Q: The target is a cupin type-2 domain-containing protein from Sulfolobaceae, and the binder is a nanobody, numbered sequentially along its chain.

Target: MDYYLSNISKVEKQKVPIKGSKGAYIQWLVTKNEGAHYAVRRFTLEPNGVIPMHTHKYQETVVIVKGKCKVCVADKTYELKDGDYIFIDGGVKHAFVNYDKELEFFCIIDYPDDMSIQTIDEKCD

Starting nanobody: QVQLQESGGGLVQPGGSLRLSCAASGSTSDILLMGWYRQPPGKQREWVATIYWMVPEFYADSVKGRFAISRDNAKNTVYLQMNDLKPEDTAVYYCNAQTTDEESWGQGTQVTVSS

Folding the sequences together gives this model.
């Protein structure tokens, strides 16, 4: 396919499939199904929404487009707001926590040989 | 809670095909993704394929083009179609399911590829 044009409103939200997730939703916008060698995903976290500490081999870049996000990454904690972005290398543990109004971010990932996700029993404080 | 039961394993010659099934029961409306893992003799469990509820599906490089994961939502069942099987595909194959509350595993089904 030479190109793919659509709108986010046409993509059904799914719950984030990470154990302990709360008020967190994902939309898969562009994937290998459109011919890409990466995926573009949209995340929406409700107030008090959480994506708990986890890791995976795929890399990701997160761009905050609405709201504020507490990000735990490696052994550090950061507060990100709209316009902020972070690259998280494969294997680095991370979590996203929303203590405020509705949070929206985009996430771009690559496709390594292992796409599985491992949960980590560690809180993002 | 979600219970998983695999079936379809067996003995097959190199180049042959098998289809594994994983039937889910219990709180199946809460399942957000399912996948297949395998444990070769004397090795650690390794990821094979994942299928998300609506989209997408992903494969390990070692099985791309030979294996296909699919699902039948009416039966709450996920399949792994394995074609062009090789001796290195010999393993116990485990089904996995994820919800927001739990990760569930089946008991495994043996696949043996041997002449």
């Amino acid at each position: 396919m030479d190109y793919y044009l659509s709108n986010i409103s046409k993509v059904e939200k799914q719950k984030v499939p990470i154990k302990g997730s709360k008020g967190a939703y994902i939309q898969w916008l562009v994937t290998k199904n459109e011919g890409a060698h990466y995926a573009v995903r949209r995340f929406t976290l409700e107030p008090n929404g959480v994506i708990p500490m986890h890791t995976h081999k795929y890399q990701e870049t997160v761009v905050i487009v609405k709201g504020k996000c507490k990000v735990c990454v490696a052994d550090k904690t950061y507060e990100l707001k709209d316009g902020d972005y972070i690259f998280i290398d494969g294997g680095v543990k991370h979590a996203f926590v929303n203590y405020d109004k509705e949070l929206e971010f985009f996430c771009i990932i690559d496709y390594p040989d292992d796409m599985s996700i491992q949960t980590i029993d560690e809180k993002c404080d | 809670q979600v219970q998983l039961q695999e079936s379809g394993g067996g003995l097959v010659q190199p180049g042959g095909s098998l289809r594994l099934s994983c039937a889910a029961s219990g709180s199946t409306s809460d399942i957000l993704l399912m996948g297949w893992y395998r444990q070769p003799p004397g090795k650690q469990r390794e990821w094979v394929a994942t299928i998300y509820w609506m989209v997408p599906e992903f494969y390990a490089d070692s099985v791309k083009g030979r294996f296909a994961i699919s699902r039948d939502n009416a039966k709450n069942t996920v399949y792994l179609q394995m074609n062009d099987l090789k001796p290195e595909d010999t393993a116990v194959y485990y089904c996995n399911a994820q919800t927001t509350d739990e990760e569930s595993w089946g008991q495994g089904t043996q696949v043996t590829v041997s002449s």

How does the starting design sit?

A: All structures and binding effects here are computed, not measured. In CDR1, Leu32 and Leu33 rest against target Pro17, with Leu32 also reaching Lys15. In CDR2, Tyr52, Pro56 and Phe58 gather around target Trp28. Framework Tyr37, Trp47 and Asp61 meet the target loop from Asp113 to Ser116, while Thr100 in CDR3 forms a backbone hydrogen bond with target Gly20.

Q: What do L33Y in CDR1 and M54H in CDR2 do together?

A: They are predicted to weaken binding sharply. Leu33 lies against target Pro17 and Met54 against target Gln14, but the variant has no reliable placement. Either replacement could be responsible.

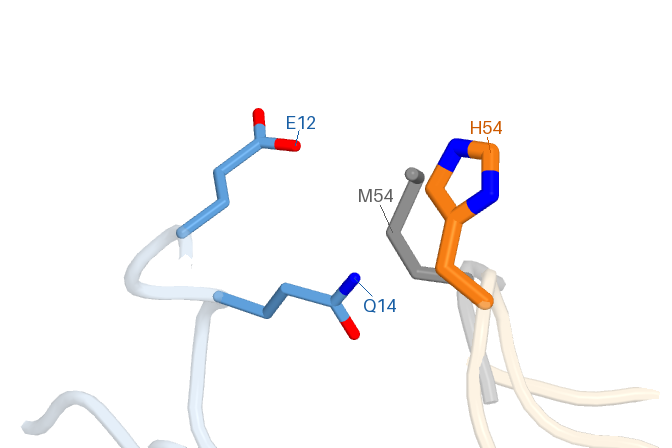
M54H near target Glu12 and Gln14, with the old side chain gray, the new one orange and target residues blue. Each close-up shows one of several predicted models, with close polar atoms joined by dashes; the description keeps to bonds found in a majority of the models.

Q: What about V55I with Y59F, both in CDR2?

A: The modelled interaction is essentially unchanged. Isoleucine, like valine, only grazes target Gln14, Trp28 and Asn33, while Phe59 loses the tyrosine's faint touch on target Asp113. These conservative changes at the margin are not kept.

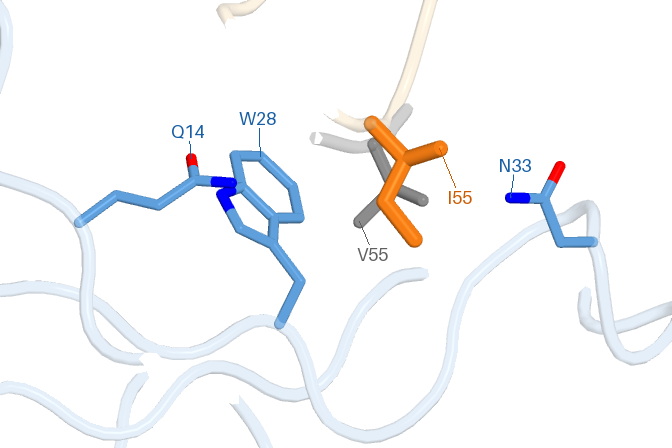
V55I beside target Gln14, Trp28 and Asn33.

Q: And L33F with T99K in CDR3?

A: The pair is computed to be very unfavorable. Leu33's contact with target Pro17 and Thr99's light touch on target Ile18 and Lys19 give way to an uncertain pose. A lysine near Lys19 might be repelled, but its effect is not isolated.

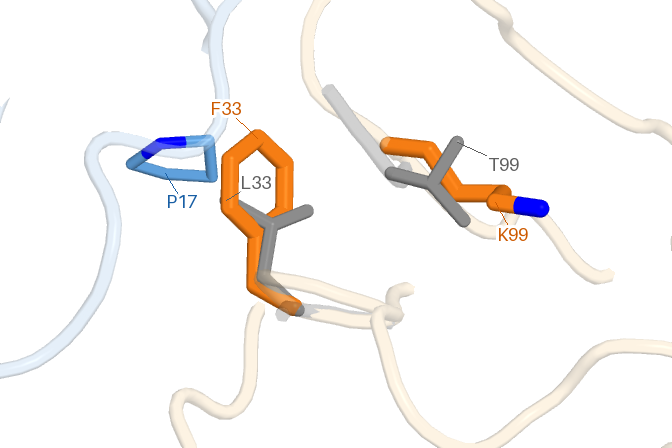
L33F and T99K, laid onto the earlier design's pose, with target Pro17.

Q: How does L32F in CDR1 fare?

A: It is predicted to diminish binding greatly. Leucine fits against target Lys15 and Pro17, whereas phenylalanine leaves no dependable pose. A rigid ring may suit this surface less well than a branched chain.

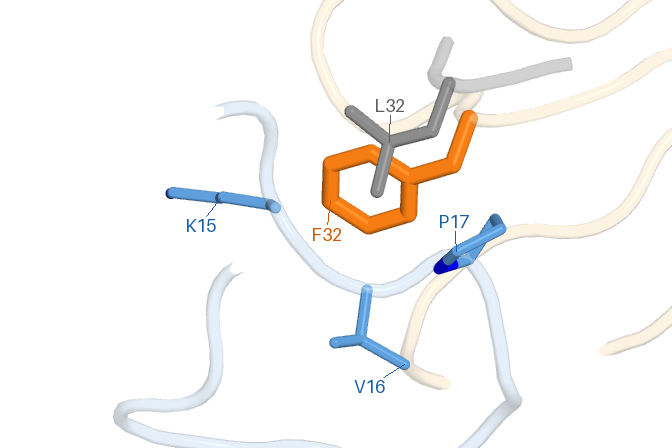
L32F beside target Lys15, Val16 and Pro17.

Q: What happens with L33D?

A: The modelled interaction gets much weaker, and the nanobody's position becomes uncertain. Leucine offers target Pro17 a nonpolar partner; a short, charged aspartate probably makes a poor substitute.

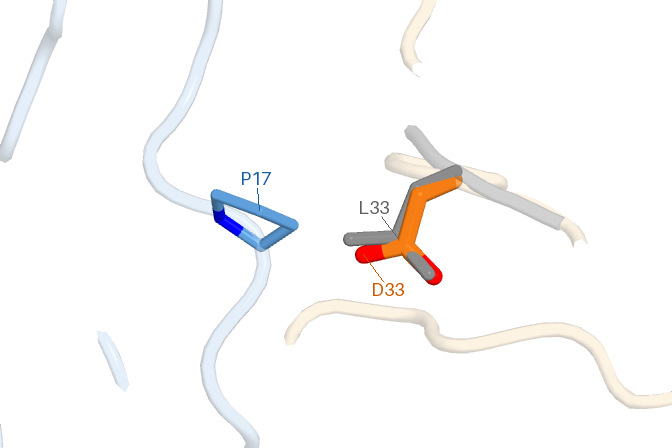
L33D, laid onto the earlier design's pose, with target Pro17.

Q: And L32Y?

A: This is predicted to weaken binding severely. No trustworthy arrangement replaces leucine's fit against target Lys15 and Pro17. Tyrosine behaves like phenylalanine, suggesting that the ring is the difficulty.

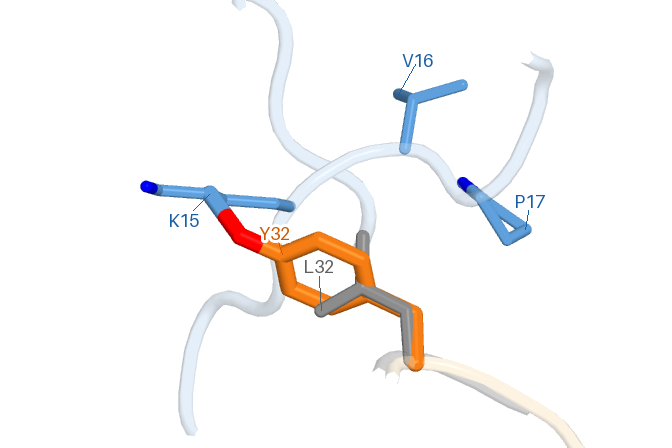
L32Y beside target Lys15, Val16 and Pro17.

Q: What does V55R do?

A: Predicted binding stays about level. Where valine only brushes the target, Arg55 has a backbone hydrogen bond to target Gln14 and a salt bridge with target Glu34. The cost of shedding water may offset these gains. The starting design remains the best design so far.

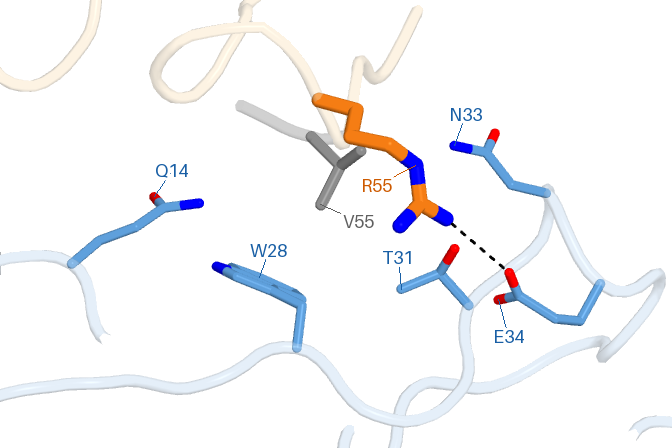
V55R with target Gln14, Trp28, Asn33 and Glu34.

Q: What about F58W in CDR2?

A: It is computed to be unfavorable. Phe58 nestles among target Trp28, Lys32, Tyr111 and Met115, and tryptophan keeps all but Lys32. Binder Pro56 also trades target Trp28 for Asn33, so the larger ring seems to disturb its neighbors.

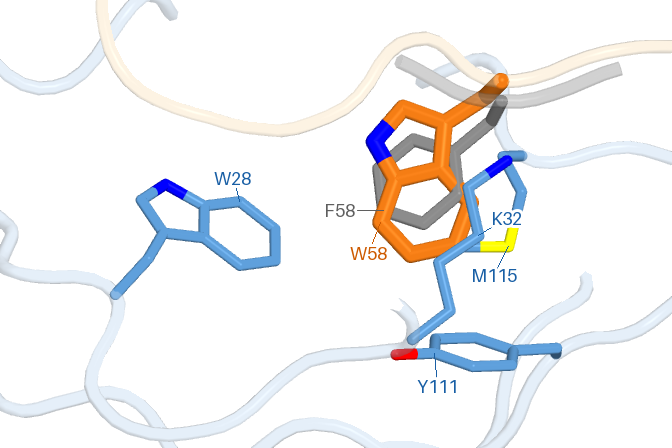
F58W among target Trp28, Lys32, Tyr111 and Met115.

Q: And T100Y in CDR3?

A: The modelled interaction gets far weaker. Thr100 leans on target Lys15 and bonds backbone to backbone with target Gly20, but tyrosine yields no reliable pose. Its bulk may prevent that close approach.

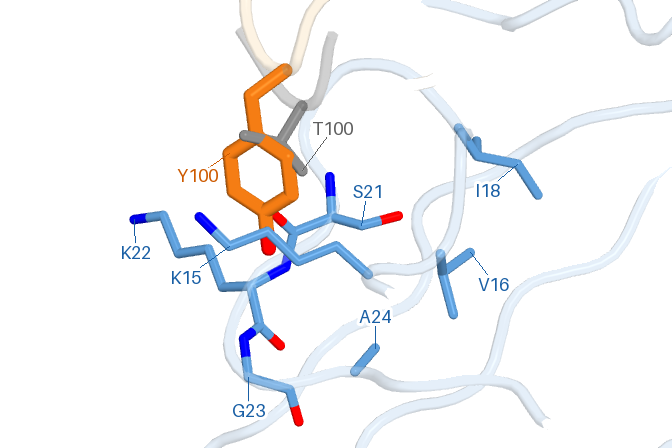
T100Y near target Lys15, Val16, Ile18 and Ser21.

Q: What comes of Y52W in CDR2 with E103D in CDR3?

A: The pair is predicted to strengthen binding. Trp52 retains tyrosine's contacts with target Pro17 and Trp28 and adds Ile26 and Ile117, while neither acid at 103 has a lasting contact. The broader ring covering more nonpolar surface is the likelier cause, though it is not tested alone. Both replacements carry forward in the best design so far.

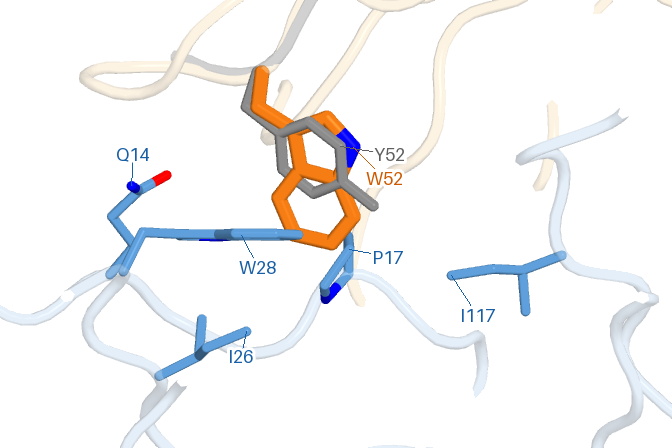
Y52W among target Pro17, Ile26, Trp28 and Ile117.

Q: How does L33F alone fare on that design?

A: It is predicted to diminish binding sharply. Leucine's contact with target Pro17 again gives way to an unresolved pose. Since both phenylalanine and aspartate do poorly alone, this site appears to need leucine's shape as well as its nonpolar character.

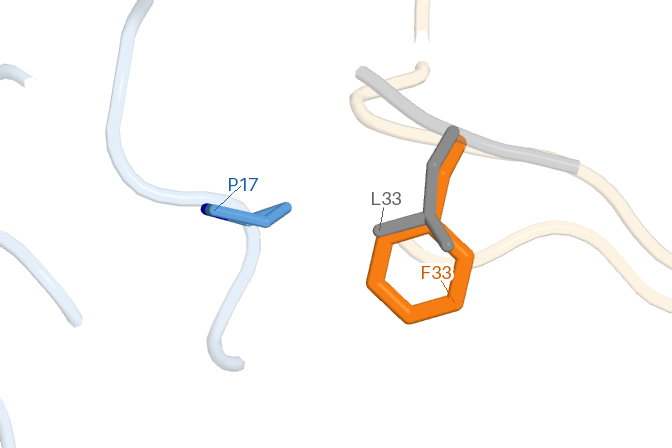
L33F beside target Pro17.

Q: And L32F on the same background?

A: It is computed to be strongly unfavorable. Leu32 still rests on target Lys15 and Pro17, and the ring leaves the complex ill defined, just as in the starting design.

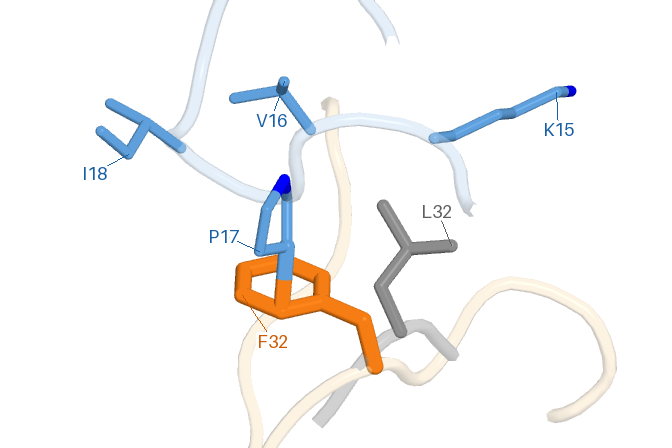
L32F near target Lys15, Val16, Pro17 and Ile18.

Q: What does F58V do?

A: The modelled interaction gets much weaker, with no credible placement. Valine is probably too short to span target Trp28, Lys32, Tyr111 and Met115 as phenylalanine does. Together with the tryptophan result, this suggests a close size match.

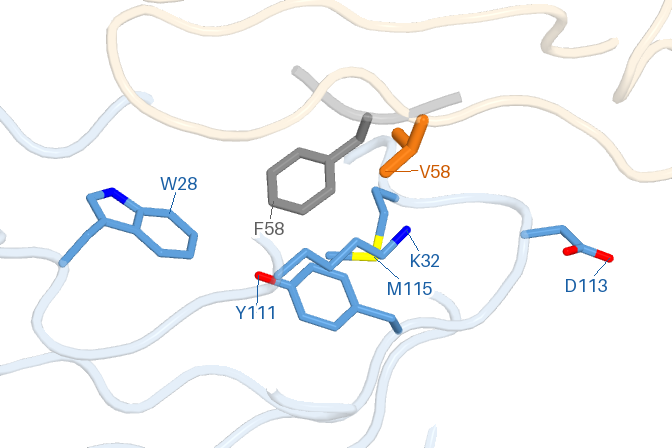
F58V among target Trp28, Lys32, Tyr111 and Met115.

Q: What about D30P in CDR1?

A: It is predicted to boost binding, and joins the best design so far. Neither residue touches the target consistently, so contacts do not explain the gain. Proline restricts the backbone and might steady the loop carrying Leu32 and Leu33.

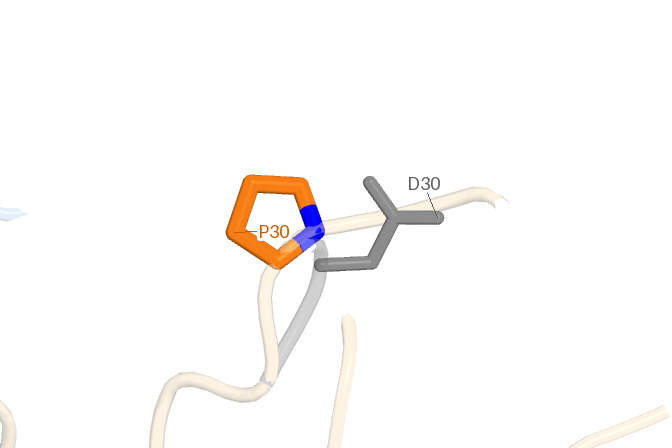
D30P, with no target residue close enough to be drawn.

Q: And F58I with T100I?

A: Together they are predicted to weaken binding greatly. The pose becomes uncertain, so neither Phe58's contacts around target Trp28 nor Thr100's backbone bond to target Gly20 has a dependable counterpart. Both positions have been sensitive separately, and either could account for this.

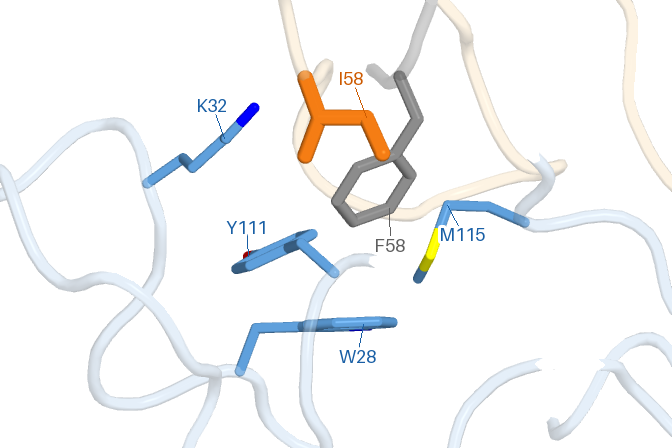
F58I among target Trp28, Lys32, Tyr111 and Met115.

Q: What happens with Y59R plus D101Y in CDR3?

A: The pair is computed to be highly unfavorable. Arg59 grazes target Lys32, where tyrosine has no stable contact, and Tyr101 skims target Lys15 as well as the Lys19 that aspartate brushes. Nearby contacts shift, with binder Val55 losing its backbone bond to target Gln14 and Pro56 leaving target Trp28, though others form. Adding positive charge and removing negative charge near lysines may be costly, but the replacements cannot be judged separately.

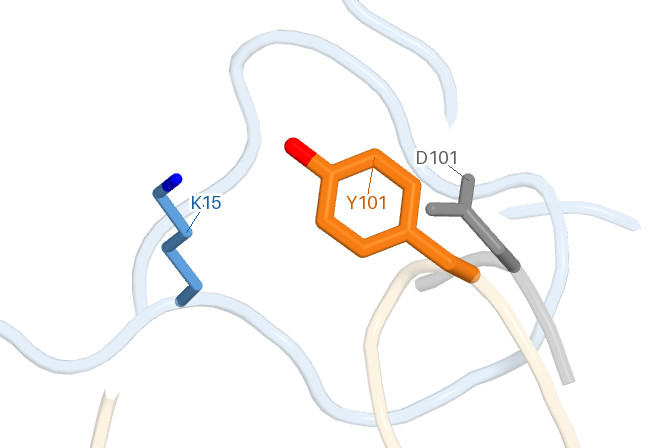
D101Y near target Lys15.

Q: How does P56I in CDR2 fare?

A: The modelled interaction gets stronger. Pro56 lies on target Trp28, whereas isoleucine settles against target Thr31 and Lys32. Binder Val55 takes up the Trp28 contact and switches its backbone hydrogen bond from target Gln14 to Asn33, and binder Gln98 bonds to the backbone of target Ile117. Removing proline's constraint plausibly lets the loop seat better. Ile56 is carried forward.

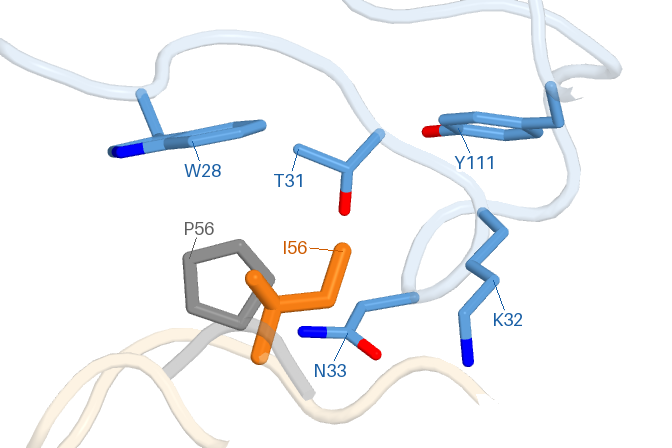
P56I with target Trp28, Thr31, Lys32 and Asn33.

Q: And W53N in CDR2 with T99I?

A: They are predicted to diminish binding substantially. Trp53's backbone hydrogen bond to target Gln14 fades to a light touch, and Ile99 rests against target Lys19 without threonine's backbone bond. Binder Leu32 and Thr100 lose target Lys15, and Val55 loses its bond to target Asn33. New contacts, from Leu33 to target Ile117 and Val55 to target Gln14, apparently do not compensate. Neither replacement is isolated.

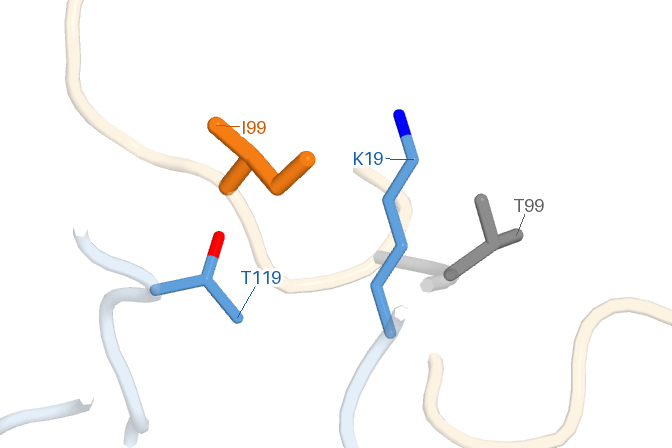
T99I near target Lys19 and Thr119, with the old binder laid onto the new pose.

Q: Which design is best overall?

A: The one carrying D30P, Y52W, P56I and E103D. It is predicted to bind far more strongly than the start, with a confidently modelled interface.

Final nanobody: QVQLQESGGGLVQPGGSLRLSCAASGSTSPILLMGWYRQPPGKQREWVATIWWMVIEFYADSVKGRFAISRDNAKNTVYLQMNDLKPEDTAVYYCNAQTTDEDSWGQGTQVTVSS

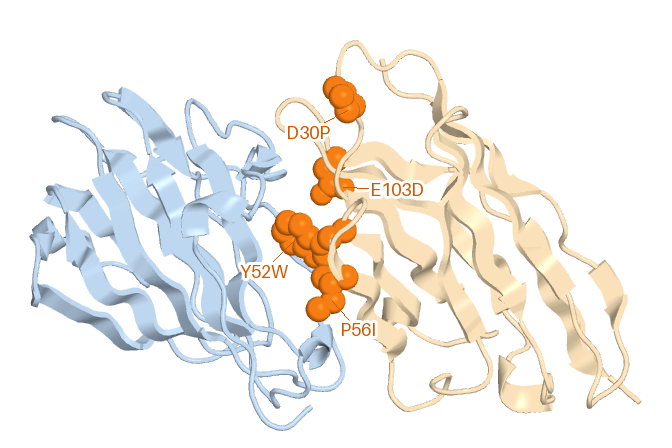
The whole final complex, with the target pale blue, the binder pale orange and side chains that differ from the start as orange spheres.

Q: What does this target want from a binder?

A: The predictions favor well-fitted nonpolar side chains flanked by backbone hydrogen bonds. That means leucines at binder positions 32 and 33, along the target stretch from Gln14 to Pro17, and phenylalanine at 58, among target Trp28, Lys32, Tyr111 and Met115. They favor isoleucine at 56, proline at 30 and, on evidence from a paired change, tryptophan at 52.

The favored design also retains Trp53 and the threonines at 99 and 100, whose backbones bond to target Gln14, Lys19 and Gly20, respectively. Framework Tyr37, Trp47 and Asp61 meet the target's Asp113 to Ser116 loop, though their importance is untested. Position 55 tolerates some variety.

The predictions argue against aromatic rings at 32 or 33, aspartate at 33, a larger or smaller side chain at 58, bulk at 100 and, more tentatively, a more positive surface facing the target's lysines.